Target, a bacterial translation elongation factor-like protein, possibly a single domain of it: MAETKVGTIKHYYDHIGVGVLEVSKTVKVGDKIHLKGKVTDFTQEVSSMQSEHKDIDSAKAKEIVGLKTDQQVEEKDEVFKVG

Starting antibody Fv: VH: QVQLVQSGAEVKKPGASVKVSCKASGYTSTHYVIHWVRQAPGQGLEWMGRIIFGSGNTKYAPRLQDRVTMTRDTSTSTVYMELSSLRSEDTAVYYCARFEMFEPIGMDVWGQGTTVTVSS VL: DVVMTQSPLSLPVTLGQPASISCKSSQSLLDGVGNSLLNWFQQRPGQSPRRLIYKASNRSSGVPDRFSGSGSGTDFTLKISRVEAEDVGVYYCMQSLQTPLTFGQGTRLEIK

The site centers on the target loop Asp14, His15 and Ile16, with strand residues including His11, Tyr13, Val18, Gln50 and Lys68. Binder residues carry H: (heavy chain) or L: (light chain), target residues have no prefix, and numbering is sequential along each chain. Every structure and binding effect described here is computed, not measured.

Against the running best, initially the starting design, H:lysine 59 to glutamate likely loses on predicted binding. H:Lys59 in CDR-H2 forms a salt bridge with Asp14. The variant cannot be placed reliably, but putting an acid opposite that aspartate plausibly turns attraction into repulsion.

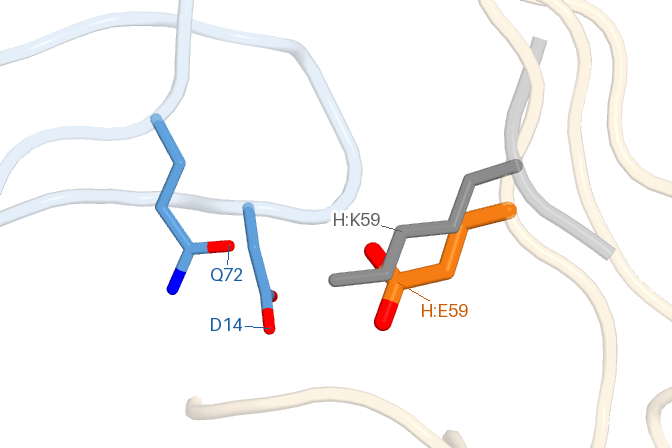
H:lysine 59 to glutamate, with the old side chain gray, the new one orange, and target Asp14 and Gln72 blue. Dashes in these pictures mark polar contacts in a single prediction; the discussion ignores those that don't recur across predictions.

The variant combining H:serine 55 to glycine, H:lysine 59 to glutamate, L:leucine 37 to glutamate and L:serine 96 to histidine is predicted to bind more weakly than the running best. The original residues respectively graze Lys68, pair with Asp14, lie against Tyr13 and hold His15. The new geometry is uncertain, and although the H:Glu59 substitution is unfavorable alone, the others' effects cannot be separated.

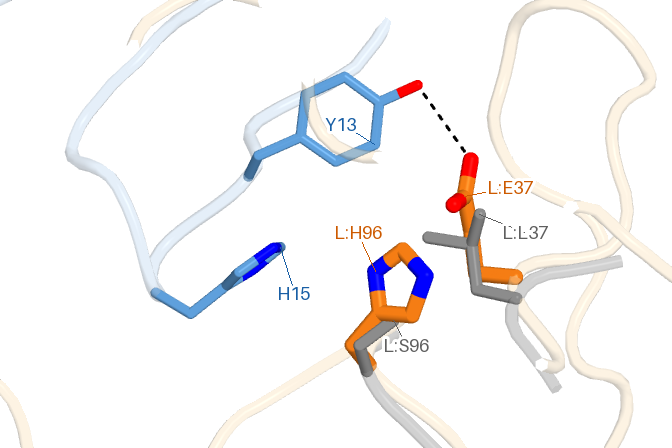
L:serine 96 to histidine and L:leucine 37 to glutamate, with target Tyr13 and His15.

With L:leucine 97 to histidine, the target is expected to find this binder a looser partner. L:Leu97 in CDR-L3 only brushes His11 and Asp14, and the variant has no dependable model, so contacts do not explain the loss.

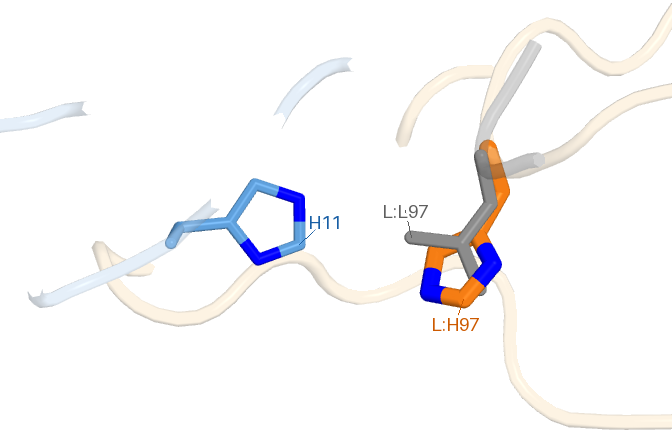
L:leucine 97 to histidine, with target His11.

Against the running best, L:glutamine 98 to arginine likely ties on predicted binding. Either side chain at this CDR-L3 position hardly reaches Asp14, and the added charge forms no salt bridge. Glutamine stays.

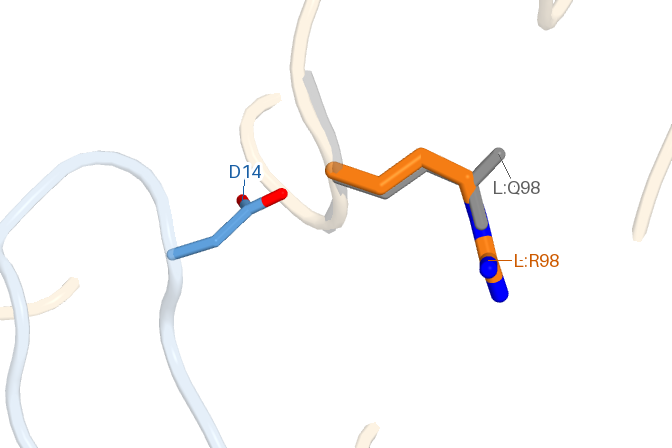
L:glutamine 98 to arginine, with target Asp14.

The H:phenylalanine 102 to valine variant is computed to bind far more weakly than the running best. This CDR-H3 phenylalanine covers Val18, Ser48 through Gln50, and Gly66 through Lys68. No trustworthy pose emerges with valine, which is probably too small to span that surface.

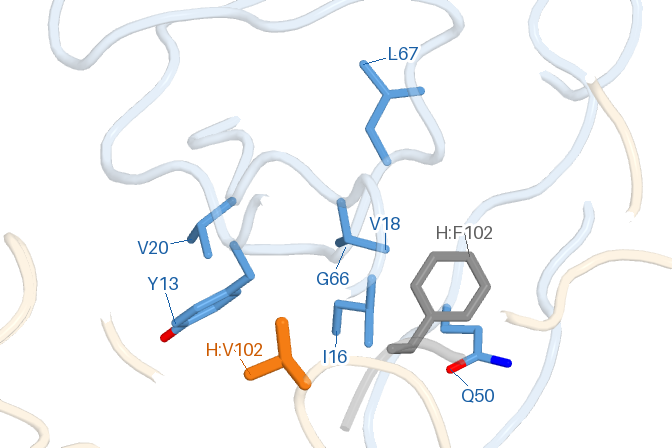
H:phenylalanine 102 to valine, with target residues including Val18, Gln50, Gly66 and Leu67.

If H:arginine 50 to tyrosine is introduced, the target gets a looser predicted partner. From CDR-H2, H:Arg50 hydrogen-bonds to the Asp14 backbone and rests against His15. The variant's placement is unresolved, but a rigid ring may be unable to reproduce arginine's flexible reach.

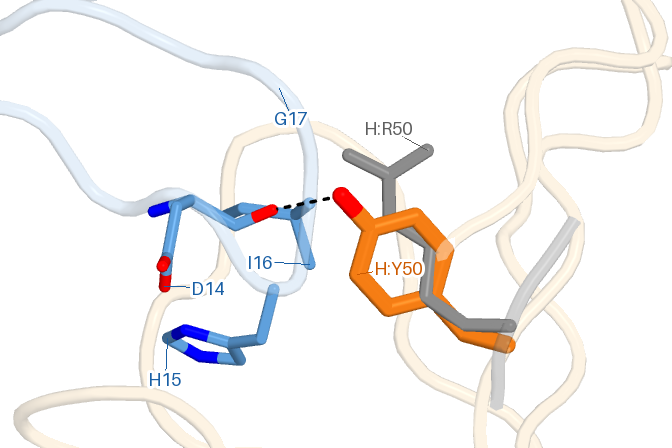
H:arginine 50 to tyrosine, with target Asp14 through Gly17.

Against the running best, H:methionine 101 to tyrosine likely loses on modelled binding. H:Met101 in CDR-H3 lies against Val18 and Lys68. A bulky ring may fit poorly there, though no reliable structure confirms this.

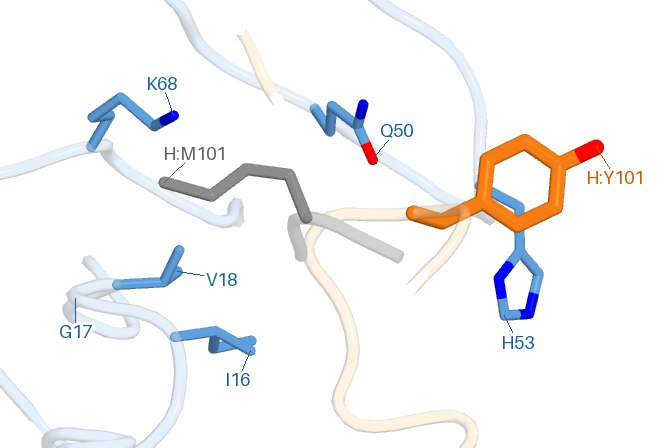
H:methionine 101 to tyrosine, with target residues including Ile16, Val18 and Lys68.

The L:serine 96 to asparagine variant is predicted to bind more tightly than the running best. This CDR-L3 residue keeps its packing and backbone hydrogen bond with His15 and adds a side-chain hydrogen bond to it. The longer amide apparently outweighs the loss of hydrogen bonds from H:Glu103 to His53 and from the H:Pro104 backbone to His15. L:Asn96 is carried forward.

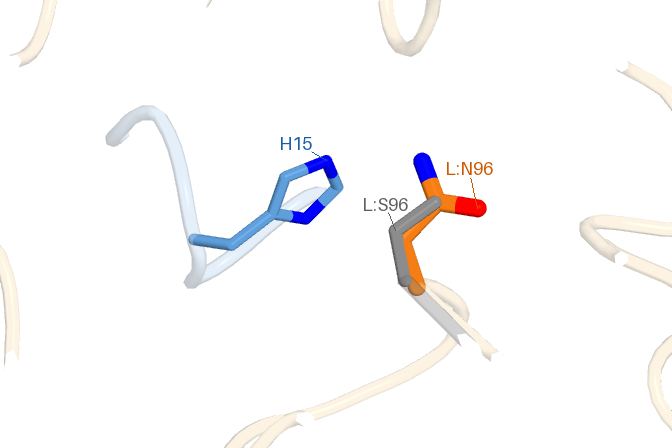
L:serine 96 to asparagine, with target His15.

With H:methionine 101 to glutamine, the target is expected to find the binder a tighter partner. Both residues lean on Lys68 in this background, while H:His31 gains a hydrogen bond to Lys68 and H:Ile52 regains contact with Ile16. A slim, polar side chain may suit the lysine's surroundings better than methionine or tyrosine. H:Gln101 joins the running best.

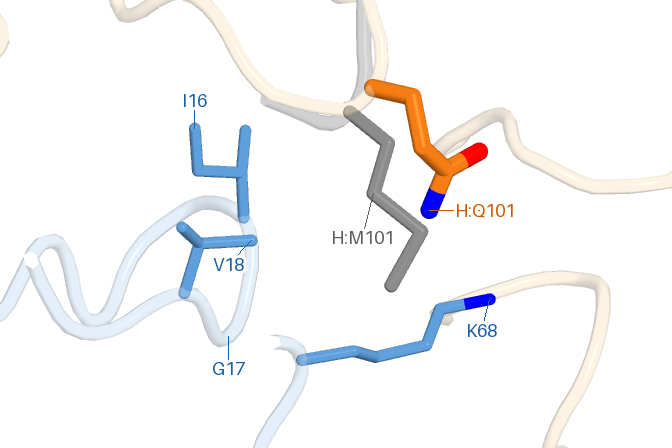
H:methionine 101 to glutamine, with target Ile16, Gly17, Val18 and Lys68.

Against the running best, H:serine 55 to aspartate likely wins on predicted binding. The CDR-H2 serine has no persistent contact, whereas aspartate sits against Lys68 and forms a salt bridge. That charge pair seems worth more than the hydrogen bond from H:His31 to Lys68, which disappears. H:Asp55 is kept.

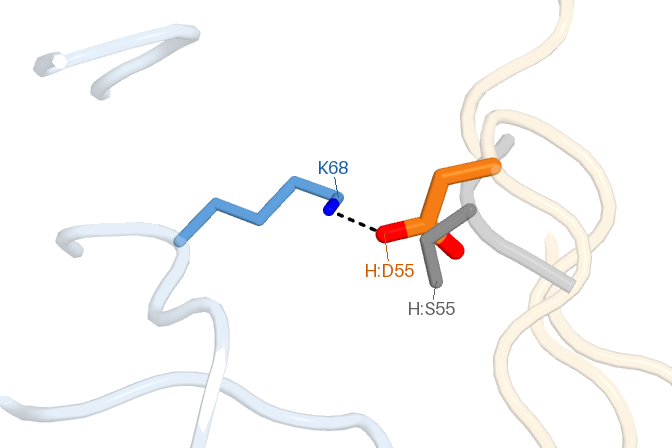
H:serine 55 to aspartate, with target Lys68.

The variant with H:glutamate 100 to alanine, H:glutamate 103 to histidine, L:aspartate 31 to tyrosine and L:valine 33 to methionine is computed to bind far more weakly than the running best. The heavy-chain positions keep their contacts. CDR-L1, however, loses hydrogen bonds from L:Asp31 to Tyr13 and from the L:Gly32 backbone to His11, along with L:Val33's packing against Lys10. H:His31 also loses a hydrogen bond to target Asp55, while H:Pro104 recovers its bond to His15. CDR-L1 disruption is a plausible cause, but no substitution is isolated.

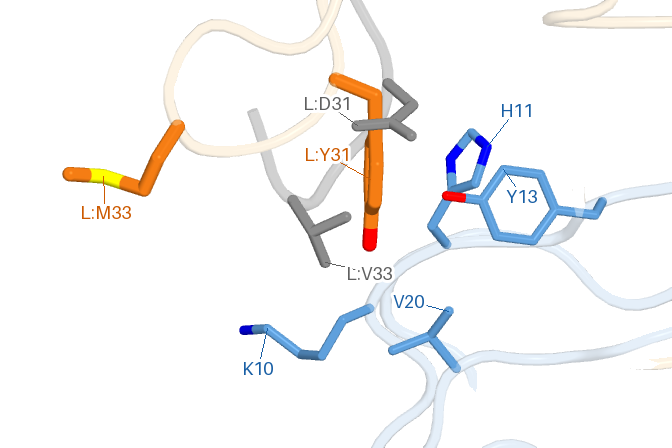
L:aspartate 31 to tyrosine and L:valine 33 to methionine, with target Lys10, His11, Tyr13 and Val20.

If H:histidine 31 to lysine is introduced, the target should find an essentially unchanged partner, by prediction. This CDR-H1 position trades a hydrogen bond with target Asp55 for packing and a salt bridge. The cost of stripping water from the charges may cancel the gain. Histidine remains in the running best.

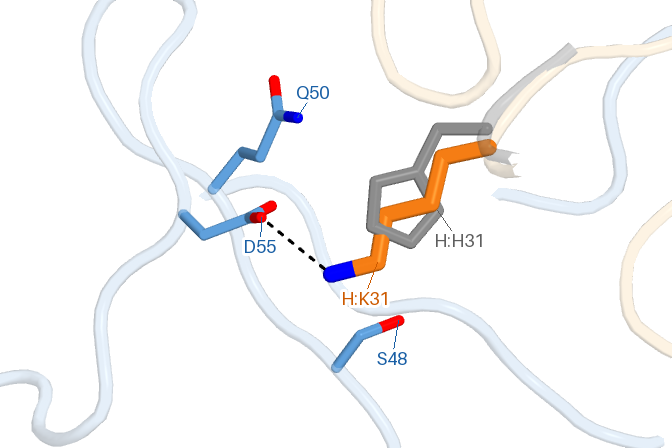
H:histidine 31 to lysine, with target Ser48, Gln50 and Asp55.

Against the running best, the combination of H:aspartate 55 to serine, H:phenylalanine 99 to glutamate, H:glutamate 103 to proline and H:isoleucine 105 to aspartate likely loses on computed binding. The Lys68 salt bridge goes, and H:Phe99's packing against His15 and Ile16 gives way to a hydrogen bond with His15. H:His35 releases His15, and H:Gln101 shifts from Lys68 to Ile16. New contacts, including those of H:Pro103 with Glu52 and His53, apparently fail to compensate.

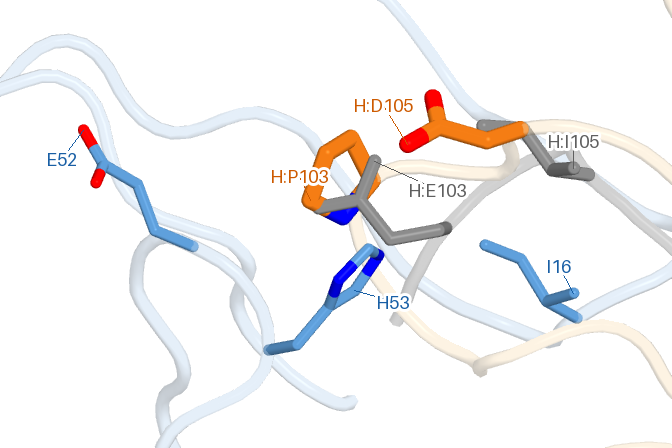
H:glutamate 103 to proline and H:isoleucine 105 to aspartate, with target Ile16, Glu52 and His53.

The H:proline 104 to tyrosine variant is predicted to bind far more weakly than the running best. Both residues rest against Tyr13, so contacts leave the drop unexplained. Proline may hold CDR-H3 in a shape that suits the site.

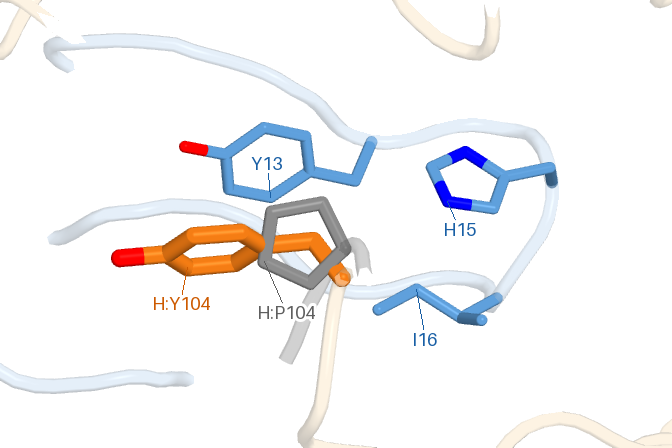
H:proline 104 to tyrosine, with target Tyr13, His15 and Ile16.

With H:isoleucine 105 to asparagine, the target is expected to find much the same partner. Neither residue at this CDR-H3 position consistently reaches the target, which fits the tie. The substitution is not adopted here.

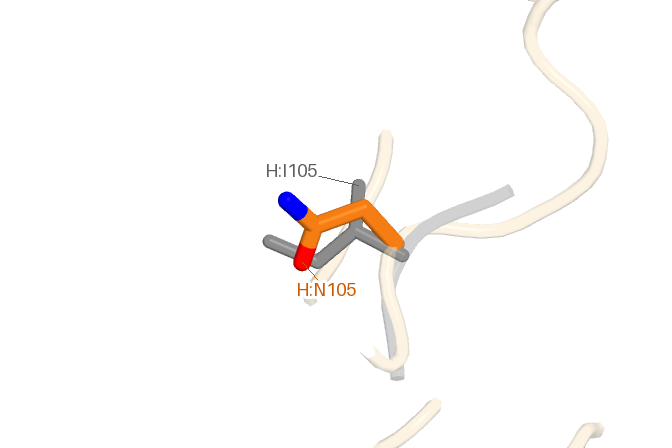
H:isoleucine 105 to asparagine, with no target residue near enough to draw.

Against the running best, H:aspartate 55 to arginine likely loses heavily on predicted binding. Arginine forms a salt bridge with Asp70 but gives up the packing and salt bridge with Lys68. Since aspartate also beats serine here, complementing Lys68 appears to be what counts.

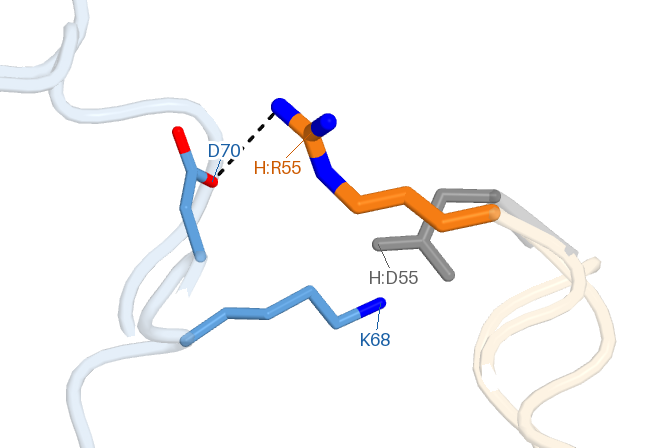
H:aspartate 55 to arginine, with target Lys68 and Asp70.

The variant with H:arginine 50 to asparagine, H:glutamate 103 to leucine, L:asparagine 96 to leucine and L:threonine 99 to histidine is modelled to bind far more weakly than the running best. H:Arg50, L:Asn96 and L:Thr99 supply much of the hydrogen bonding around Asp14 and His15, while H:Glu103 touches His53. Dismantling that network probably hurts, but the new arrangement is uncertain and the loss belongs to the whole set.

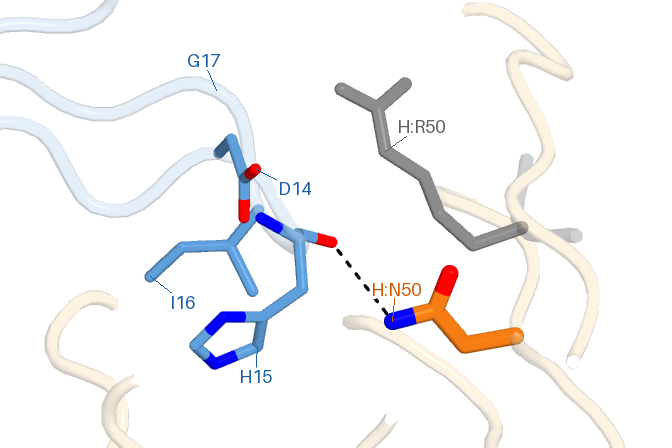
H:arginine 50 to asparagine, with target Asp14 through Gly17.

If H:histidine 31 to lysine, H:glycine 54 to aspartate, H:glutamate 100 to lysine and H:isoleucine 105 to asparagine are introduced together, the target gets a tighter predicted partner. H:Lys31 forms a salt bridge with target Asp55, and the H:Pro104 backbone again bonds to His15. H:Lys100 only skims Ile16, as glutamate does, and H:Asp54 and H:Asn105, like their predecessors, make no lasting contact. Because H:Lys31 and H:Asn105 each tie alone, the gain may come from the other substitutions or from the combination; the contacts do not settle it. All four are kept.

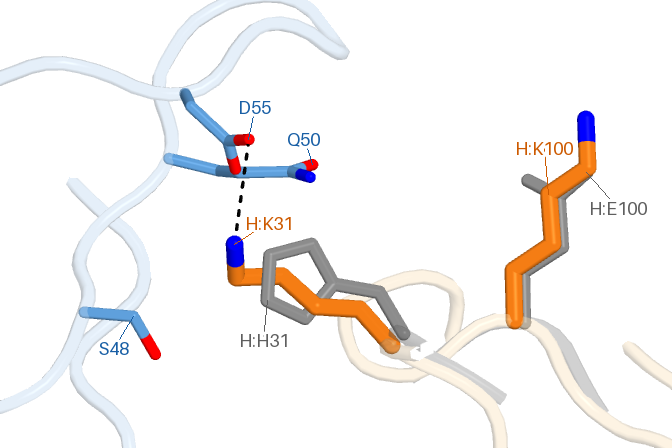
H:histidine 31 to lysine and H:glutamate 100 to lysine, with target Ser48, Gln50 and Asp55.

This last variant is the best overall, with a confidently modelled interface and far better predicted binding than the start. It carries H:Lys31, H:Asp54, H:Asp55, H:Lys100, H:Gln101, H:Asn105 and L:Asn96.

Final design: VH: QVQLVQSGAEVKKPGASVKVSCKASGYTSTKYVIHWVRQAPGQGLEWMGRIIFDDGNTKYAPRLQDRVTMTRDTSTSTVYMELSSLRSEDTAVYYCARFKQFEPNGMDVWGQGTTVTVSS VL: DVVMTQSPLSLPVTLGQPASISCKSSQSLLDGVGNSLLNWFQQRPGQSPRRLIYKASNRSSGVPDRFSGSGSGTDFTLKISRVEAEDVGVYYCMQNLQTPLTFGQGTRLEIK

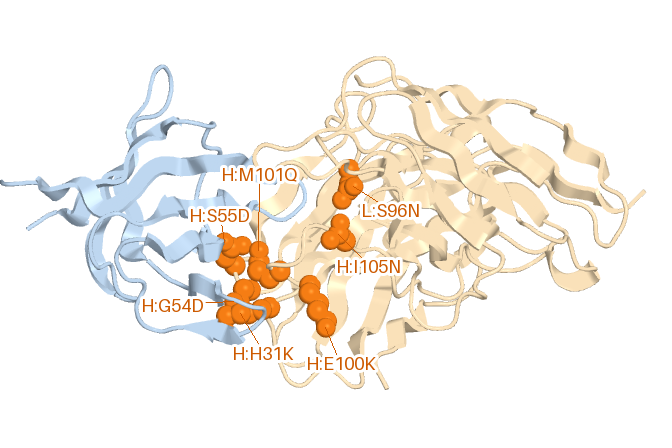
The final complex, with the target pale blue, the binder pale orange, and side chains that differ from the start as orange spheres.

For this target, the predictions favor surrounding Asp14 and His15 with polar partners: a positive H:Lys59, a long hydrogen-bond donor at H:Arg50 and an amide at L:Asn96. H:His35, H:Phe99 and L:Thr99 complete that enclosure, and L:Asp31 and L:Gly32 bond to Tyr13 and His11, though none of these is tested alone. In CDR-H3, they favor a large aromatic H:Phe102 across the strands and a rigid H:Pro104 beside Tyr13. Lys68 is best met by acidic H:Asp55 and slender, polar H:Gln101.

The predictions tolerate L:Arg98, H:Lys31 and H:Asn105, but disfavor an acid facing Asp14, arginine in place of H:Asp55, valine in place of H:Phe102, histidine in place of L:Leu97, and tyrosine in place of H:Arg50, H:Gln101 or H:Pro104. A new salt bridge alone is no assurance of better predicted binding, since its value appears to depend on the contact it replaces.